# Reading a nanobody interface on a DUF4878 protein

The target is a DUF4878 domain-containing protein from Bacteroidota: MNKFVLAALLFAGLFFNSCERKLSQNDVENELKKAMTNQLYKGIGNDSSKVKYQVVSVNFFEDKGFYECEFKVHMTSNTTDTTGIMAARISKDFSRVARKY

The starting binder is a nanobody (VHH): DVQLVESGGGLVQPGGSLRLSCAASGRPVSSSVMGWFRQAPGKEREFVVAIYRLGFTDDAVSLEGRFTISRDNAKNTVYLQINSLRPEDTAVYYCASGSRAFIFPFQSPSDVDYWGQGTLVTVSS

Here is the predicted structure of the unmutated complex.
């Protein structure tokens, strides 16, 4: 096997390792909170003029290609100032949020 | 299929402490939102505390942090610790279970799927 073929295999291995490296717990928490924030505003048509959401914190565990989450969410409006807990599943690439019923 | 049985109620003096227990059967206490409500004489049933599946807790602001919920998964039991008891804490205390997790917290009787029978706490005057 020549040195060019060996170099290509090493290069491909480096790519795969970089793509699959796990995030820290803090990095995962920040991505989950960001994904949930985006989903909350998407649910109201991205109209933040009347309702403000703050995703304060998250508890989660990893299960079968997704994160099972509970979020503490502070919501404010002209008539409401409340905090509640929302459950959701979030894909490991943080692109899909499914709320639990 | 879910049953909730409260215990630990009784007569206590003002300033005292009491721990109530809620033994659950039919499903794990860790699989749902668990909470405590109370009903004082002549009043509506009101929220006290809740614990969510992954460990967040809520308490009624008016109770000034005197009420704490905890959970023992091995015994399938939740607890209510009541400190600095006042005469106005006299009520029937109900264990409650619900499956809904929403942006509006588990704080209304309408959020409850299963109730216990209640245990009476009387704070002497």
């Amino acid at each position: 096997m020549n040195k060019f073929v060996l170099a290509a295999l090493l290069f491909a291995g480096l790519f795969f390792n970089s793509c699959e490296r796990k995030l820290s717990q803090n990095d995962v928490e920040n991505e989950l909170k960001k994904a949930m924030t985006n989903q909350l505003y998407k649910g109201i048509g991205n109209d933040s003029s009347k309702v403000k959401y703050q995703v304060v914190s998250v508890n989660f565990f990893e299960d079968k290609g997704f994160y099972e989450c509970e979020f503490k969410v502070h919501m404010t409006s002209n008539t409401t100032d409340t905090t509640g807990i929302m459950a959701a599943r979030i894909s490991k690439d943080f692109s899909r949020v499914a709320r639990k019923y | 299929d879910v049953q909730l049985v409260e215990s630990g109620g009784g007569l206590v003096q003002p300033g005292g402490s009491l721990r109530l227990s809620c033994a659950a059967s039919g499903r794990p206490v860790s699989s749902s939102v668990m909470g405590w409500f109370r009903q004082a004489p002549g009043k509506e049933r009101e929220f006290v505390v809740a614990i969510y599946r992954l460990g967040f807790t809520d308490d009624a602001v008016s109770l000034e942090g005197r009420f704490t919920i905890s959970r023992d998964n091995a015994k399938n039991t939740v607890y209510l610790q009541i400190n600095s008891l006042r005469p106005e804490d006299t009520a029937v205390y109900y264990c409650a279970s619900g499956s809904r997790a929403f942006i509006f917290p588990f704080q209304s009787p309408s959020d409850v799927d299963y109730w216990g029978q209640g245990t009476l706490v009387t704070v002497s005057s």

Residues are numbered sequentially along each chain, not by an antibody scheme. All structures and effects on binding here are computed predictions, not measurements.

The site lies mainly on the target's strands. The binder's CDR2 meets the stretches around target N59 and E70, and also reaches I85. Its CDR3 lies against target M75 and the run from T82 to M86. Each design is one substitution in the current lead, which at first is the starting nanobody.

## Design 1: F104L

Binder F104, in CDR3, rests against target M75 and T82. F104L vs. the current lead: equivalent in predicted binding.

Leucine only grazes target M75, T82 and G84, and the salt bridge from binder R53 to target E68 disappears. Neither the ring nor that bridge seems essential here. The lead is unchanged.

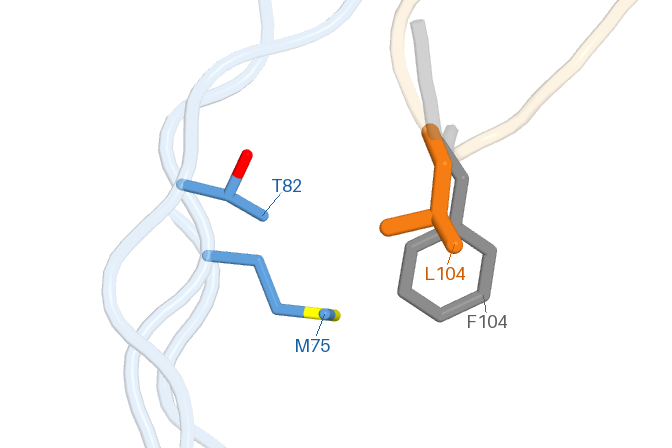
F104L beside target M75 and T82, with the old side chain gray, the new one orange and target residues blue. Dashes in these pictures mark polar contacts in a single prediction; only those that persist from model to model count as bonds in the text.

## Design 2: F102V

Binder F102, also in CDR3, only brushes target I85 and M86. All told, the F102V variant is predicted to bind the target no differently.

Valine makes the same faint contacts, so the ring probably contributes little in this pose. F102 stays.

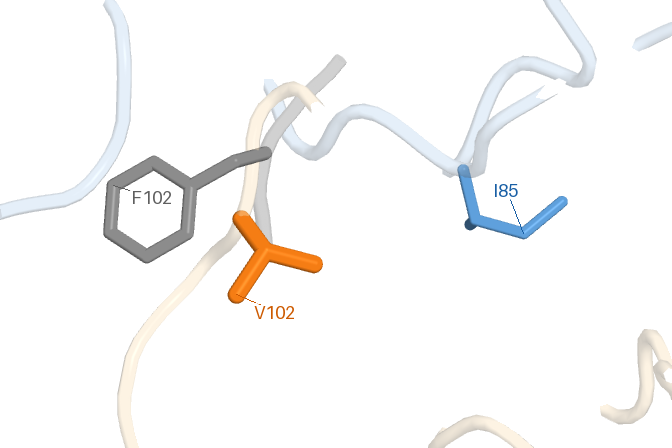
F102V near target I85.

## Design 3: F56T

Binder F56, in CDR2, spreads over target S57, N59, E70, K72 and I85. The F56T variant is modelled as neither stronger nor weaker than the current lead.

Threonine touches target E70 and I85, hydrogen-bonds to N59 and E70, and also bonds to E70 through its backbone. The binder's T57 backbone gains a bond to target K72, while its R53–E68 salt bridge and L54 backbone bond to N59 go. Gains and losses appear to cancel, and the substitution is not kept.

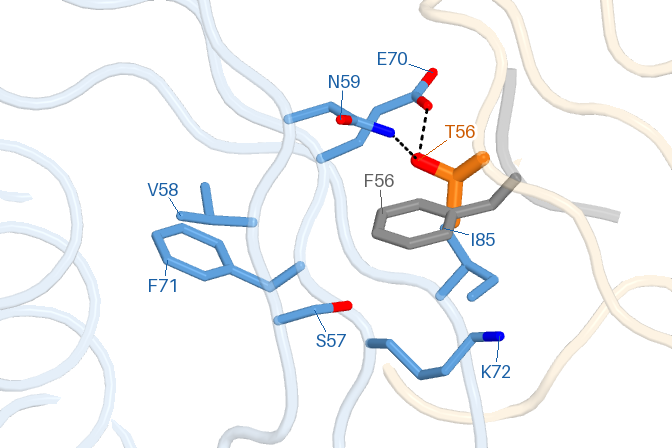
F56T among target S57, N59, E70, K72 and I85.

## Design 4: S99A

Binder S99, in CDR3, makes glancing contact with target Y101. S99A leaves the nanobody an equally good binder in the prediction.

Alanine has no lasting contact with the target, which suggests that the serine hydroxyl adds little. The lead stands.

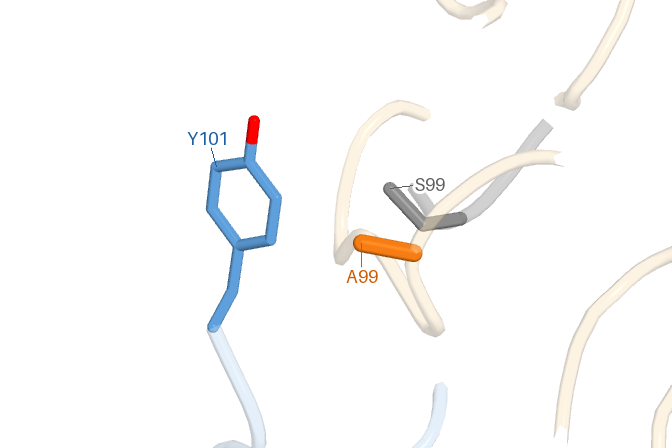
S99A near target Y101.

## Design 5: Y52L

Binder Y52, in CDR2, leans on target I85. Y52L vs. the current lead: weaker predicted binding.

The variant cannot be placed reliably on the target. Leucine is hydrophobic too, so the tyrosine's size or flat shape may be what matters. Y52 stays.

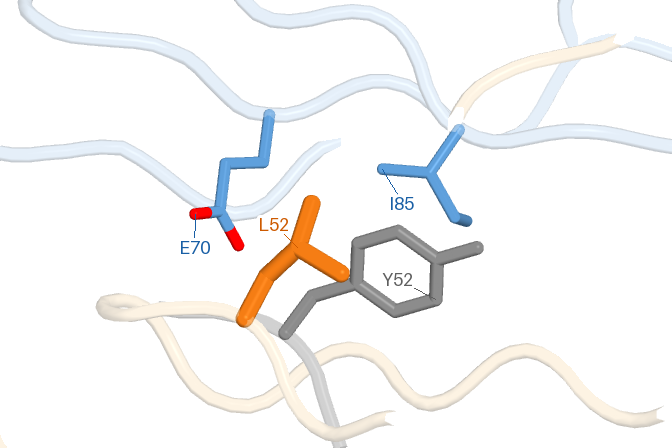
Y52L with target E70 and I85.

## Design 6: F56L

Leucine replaces the binder ring that covers target S57, N59, E70, K72 and I85. All told, the F56L variant is expected to bind more weakly.

No dependable pose emerges. Leucine offers neither phenylalanine's broad face nor threonine's hydroxyl, which may leave it poorly matched to this largely polar patch. It is dropped.

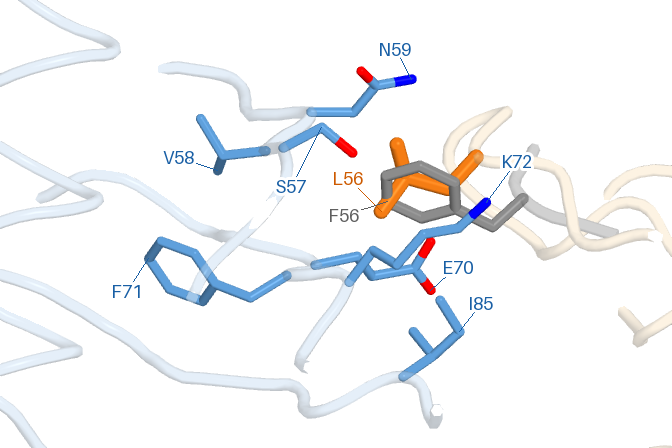
F56L among target S57, N59, E70, K72 and I85.

## Design 7: F56N

The same binder ring, lying across target N59, E70 and their neighbours, now becomes asparagine. Built from the current lead, the F56N variant is the weaker binder in the prediction.

Its placement is uncertain, and it is not kept. Polarity alone evidently does not suffice. Threonine may fit because its hydroxyl sits close to the backbone, on a β-branched side chain that suits an extended conformation.

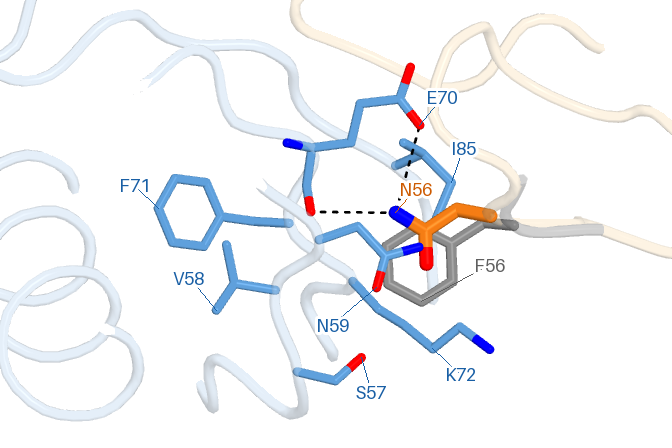
F56N among target S57, N59, E70, K72 and I85.

## Design 8: L54A

Binder L54, in CDR2, nestles against target N59, F61, C69 and E70, and its backbone hydrogen-bonds to N59 and E70. L54A leaves the nanobody a weaker predicted binder.

There is no trustworthy pose. Alanine can still make backbone bonds, so the likely loss is the leucine's nonpolar bulk. L54 stays.

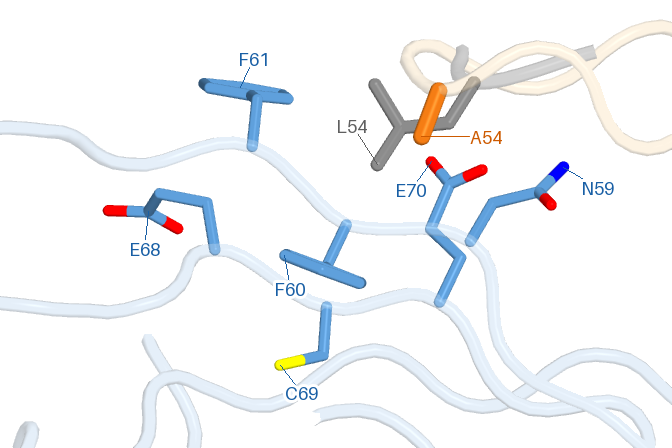
L54A with target N59, F61, C69 and E70.

## Design 9: P105Q

Binder P105, in CDR3, sits against target G84. P105Q vs. the current lead: far stronger predicted binding.

Glutamine hydrogen-bonds to target T82 and the backbone of T83. Binder F104 gains contact with T83 and a backbone-to-backbone bond with I85, and binder F102 now meets target K100. Binder R53 loses its salt bridge to E68, but also its closeness to the like-charged K100.

Proline has no hydrogen-bond donor and restricts the backbone. Glutamine probably helps both by bonding to the target strand and by letting the loop settle along it. This design becomes the current lead.

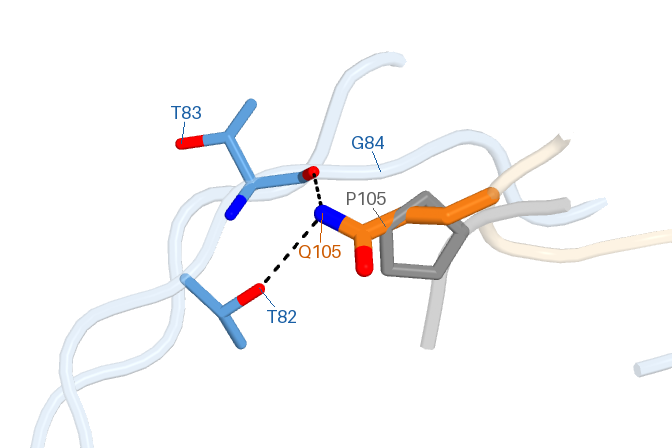
P105Q beside target T82, T83 and G84.

## Design 10: R53E

In the current lead, binder R53 of CDR2 hydrogen-bonds to target E70 through its backbone. All told, the R53E variant is predicted to bind far more weakly.

No pose is well supported. Repulsion from target E68 and E70 could contribute, although the substitution also removes arginine's length and hydrogen-bond donors. R53 stays.

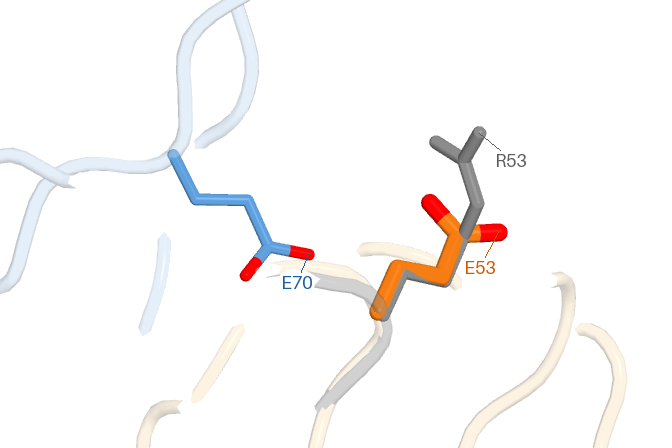
R53E laid onto the earlier design's pose, beside target E70.

## Design 11: F104Y

Binder F104 now lies against target M75 and T82 through M86, with a backbone bond to I85. The F104Y variant is computed to be neither stronger nor weaker than the current lead.

Tyrosine keeps the I85 bond and most of the packing. It adds hydrogen bonds to target T82 and to the backbones of V73, T82 and G84, while binder Q105 loses its bond to T82. That loss, and the cost of taking a hydroxyl out of water, may offset the gains. F104 stays.

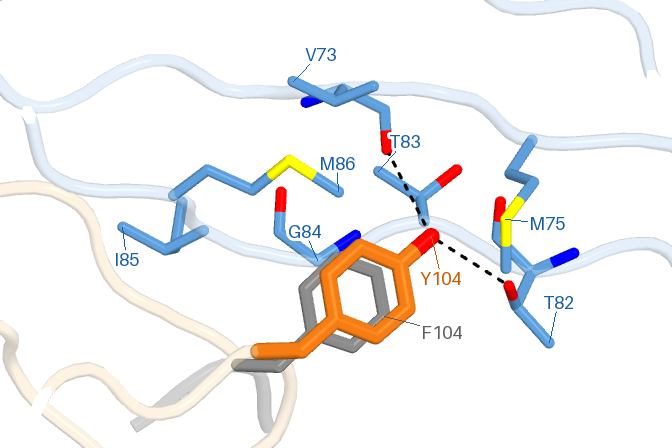
F104Y among target V73, M75 and T82 through M86.

## Design 12: R53Q

Binder R53, with its backbone bond to target E70, now becomes neutral glutamine. R53Q leaves the nanobody a far weaker predicted binder, and is discarded.

Again the pose is unresolved, so added negative charge cannot be the whole explanation for R53E. Arginine may complement the nearby acidic residues or support the loop's shape. Its backbone contact does not explain the preference.

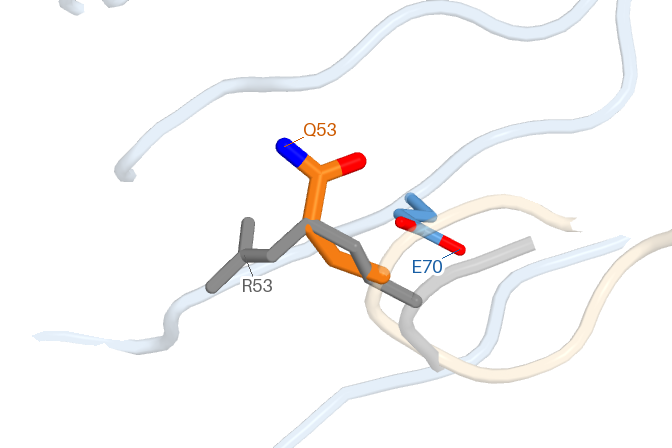
R53Q beside target E70.

## Design 13: L54E

Binder L54 still fits against target N59, F61, C69 and E70, with backbone bonds to N59 and E70. L54E vs. the current lead: far weaker predicted binding.

The complex has no convincing arrangement. Like alanine, glutamate probably fails to replace the hydrophobic packing, and it would also put negative charge near target E68 and E70. The lead is unchanged.

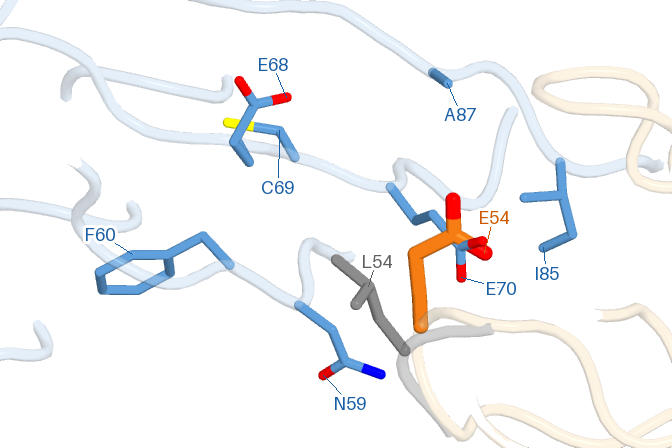
L54E laid onto the earlier design's pose, near target N59, E68, C69 and E70.

## Design 14: Y52Q

Binder Y52, resting on target I85, becomes glutamine. All told, the Y52Q variant is predicted to bind far more weakly.

Glutamine still touches I85, so a lost contact does not account for the drop. Together with Y52L, this suggests that the aromatic ring provides better packing or braces CDR2. Y52 stays.

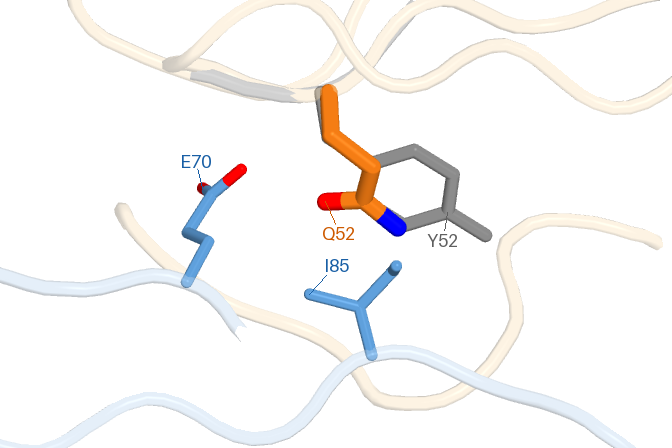
Y52Q with target E70 and I85.

## Design 15: F56T

In the lead carrying Q105, binder F56 covers target S57 through N59, E70 through K72, and I85. Built from this lead, the F56T variant is the stronger predicted binder.

Threonine lies against target E70 and K72, hydrogen-bonds to N59 and E70, and adds a backbone bond to E70. The backbones of binder G55 and T57 gain bonds to target E70 and K72, respectively. Binder L54 loses its bond to N59, and F104 no longer rests against T82 or T83.

The smaller residue seems to let CDR2 draw closer to the target strand. The same substitution was neutral in design 3, so its value apparently depends on Q105 being present. This design becomes the current lead.

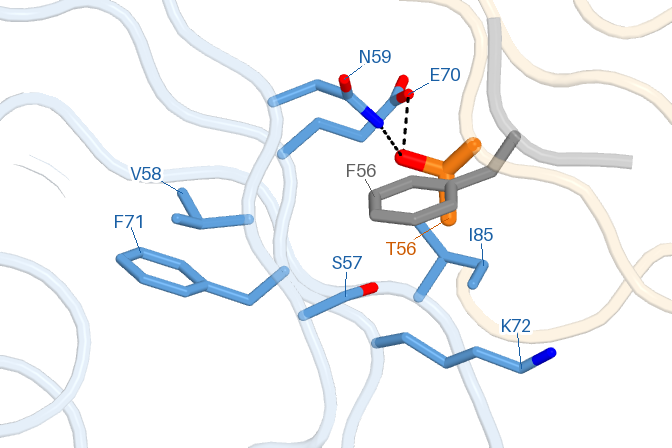
F56T among target S57, N59, E70, K72 and I85.

## Design 16: L54A

With T56 in place, binder L54 contacts target N59, F61, C69 and E70 and keeps its backbone bond to E70. L54A leaves the nanobody a far weaker predicted binder.

Once more, no reliable pose is found. The added hydrogen bonds nearby apparently cannot stand in for the leucine's packing. L54 stays.

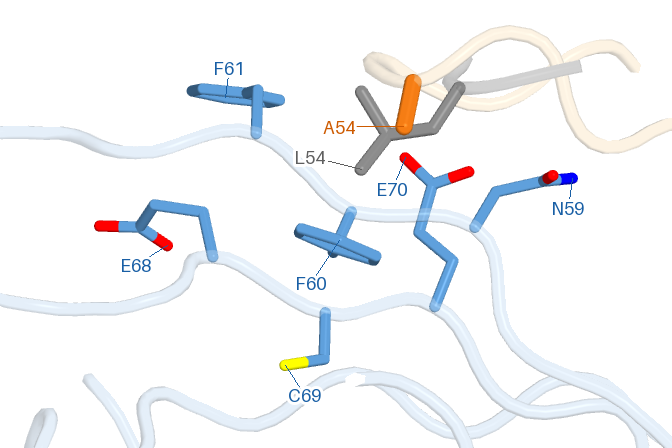
L54A with target N59, F61, C69 and E70.

## The resulting nanobody

The best design overall carries P105Q and F56T: DVQLVESGGGLVQPGGSLRLSCAASGRPVSSSVMGWFRQAPGKEREFVVAIYRLGTTDDAVSLEGRFTISRDNAKNTVYLQINSLRPEDTAVYYCASGSRAFIFQFQSPSDVDYWGQGTLVTVSS

Its predicted binding is far stronger than that of the starting nanobody, and its interface is modelled with confidence.

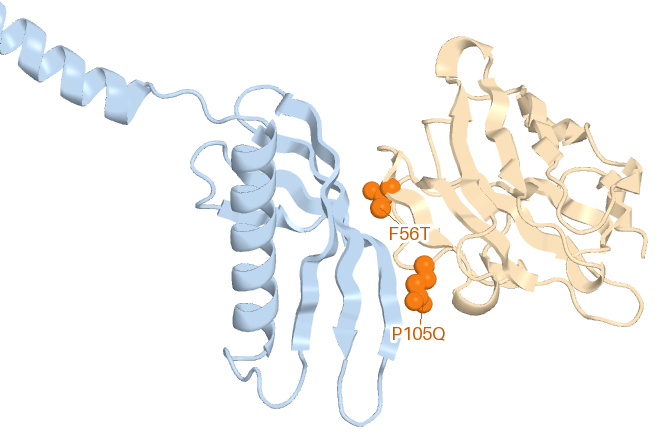
The whole final complex, with the target pale blue, the binder pale orange and the side chains that differ from the start as orange spheres.

## What this target wants from a binder

In CDR2, the predictions favor aromatic Y52 against target I85, arginine at 53, and hydrophobic L54 against target F61 and C69. With Q105 present, they favor threonine at 56, which hydrogen-bonds to target N59 and E70 while the surrounding backbone bonds to E70 and K72.

In CDR3, they favor glutamine over proline at 105, bonding to target T82 and T83. Binder position 104 lies against target M75 and M86 and bonds to the I85 backbone, with phenylalanine and tyrosine doing equally well. Leucine at 104, valine at 102 and alanine at 99 are tolerated, though they were tried only in the starting nanobody.

The predictions argue against leucine or glutamine at 52, glutamate or glutamine at 53, alanine or glutamate at 54, and leucine or asparagine at 56.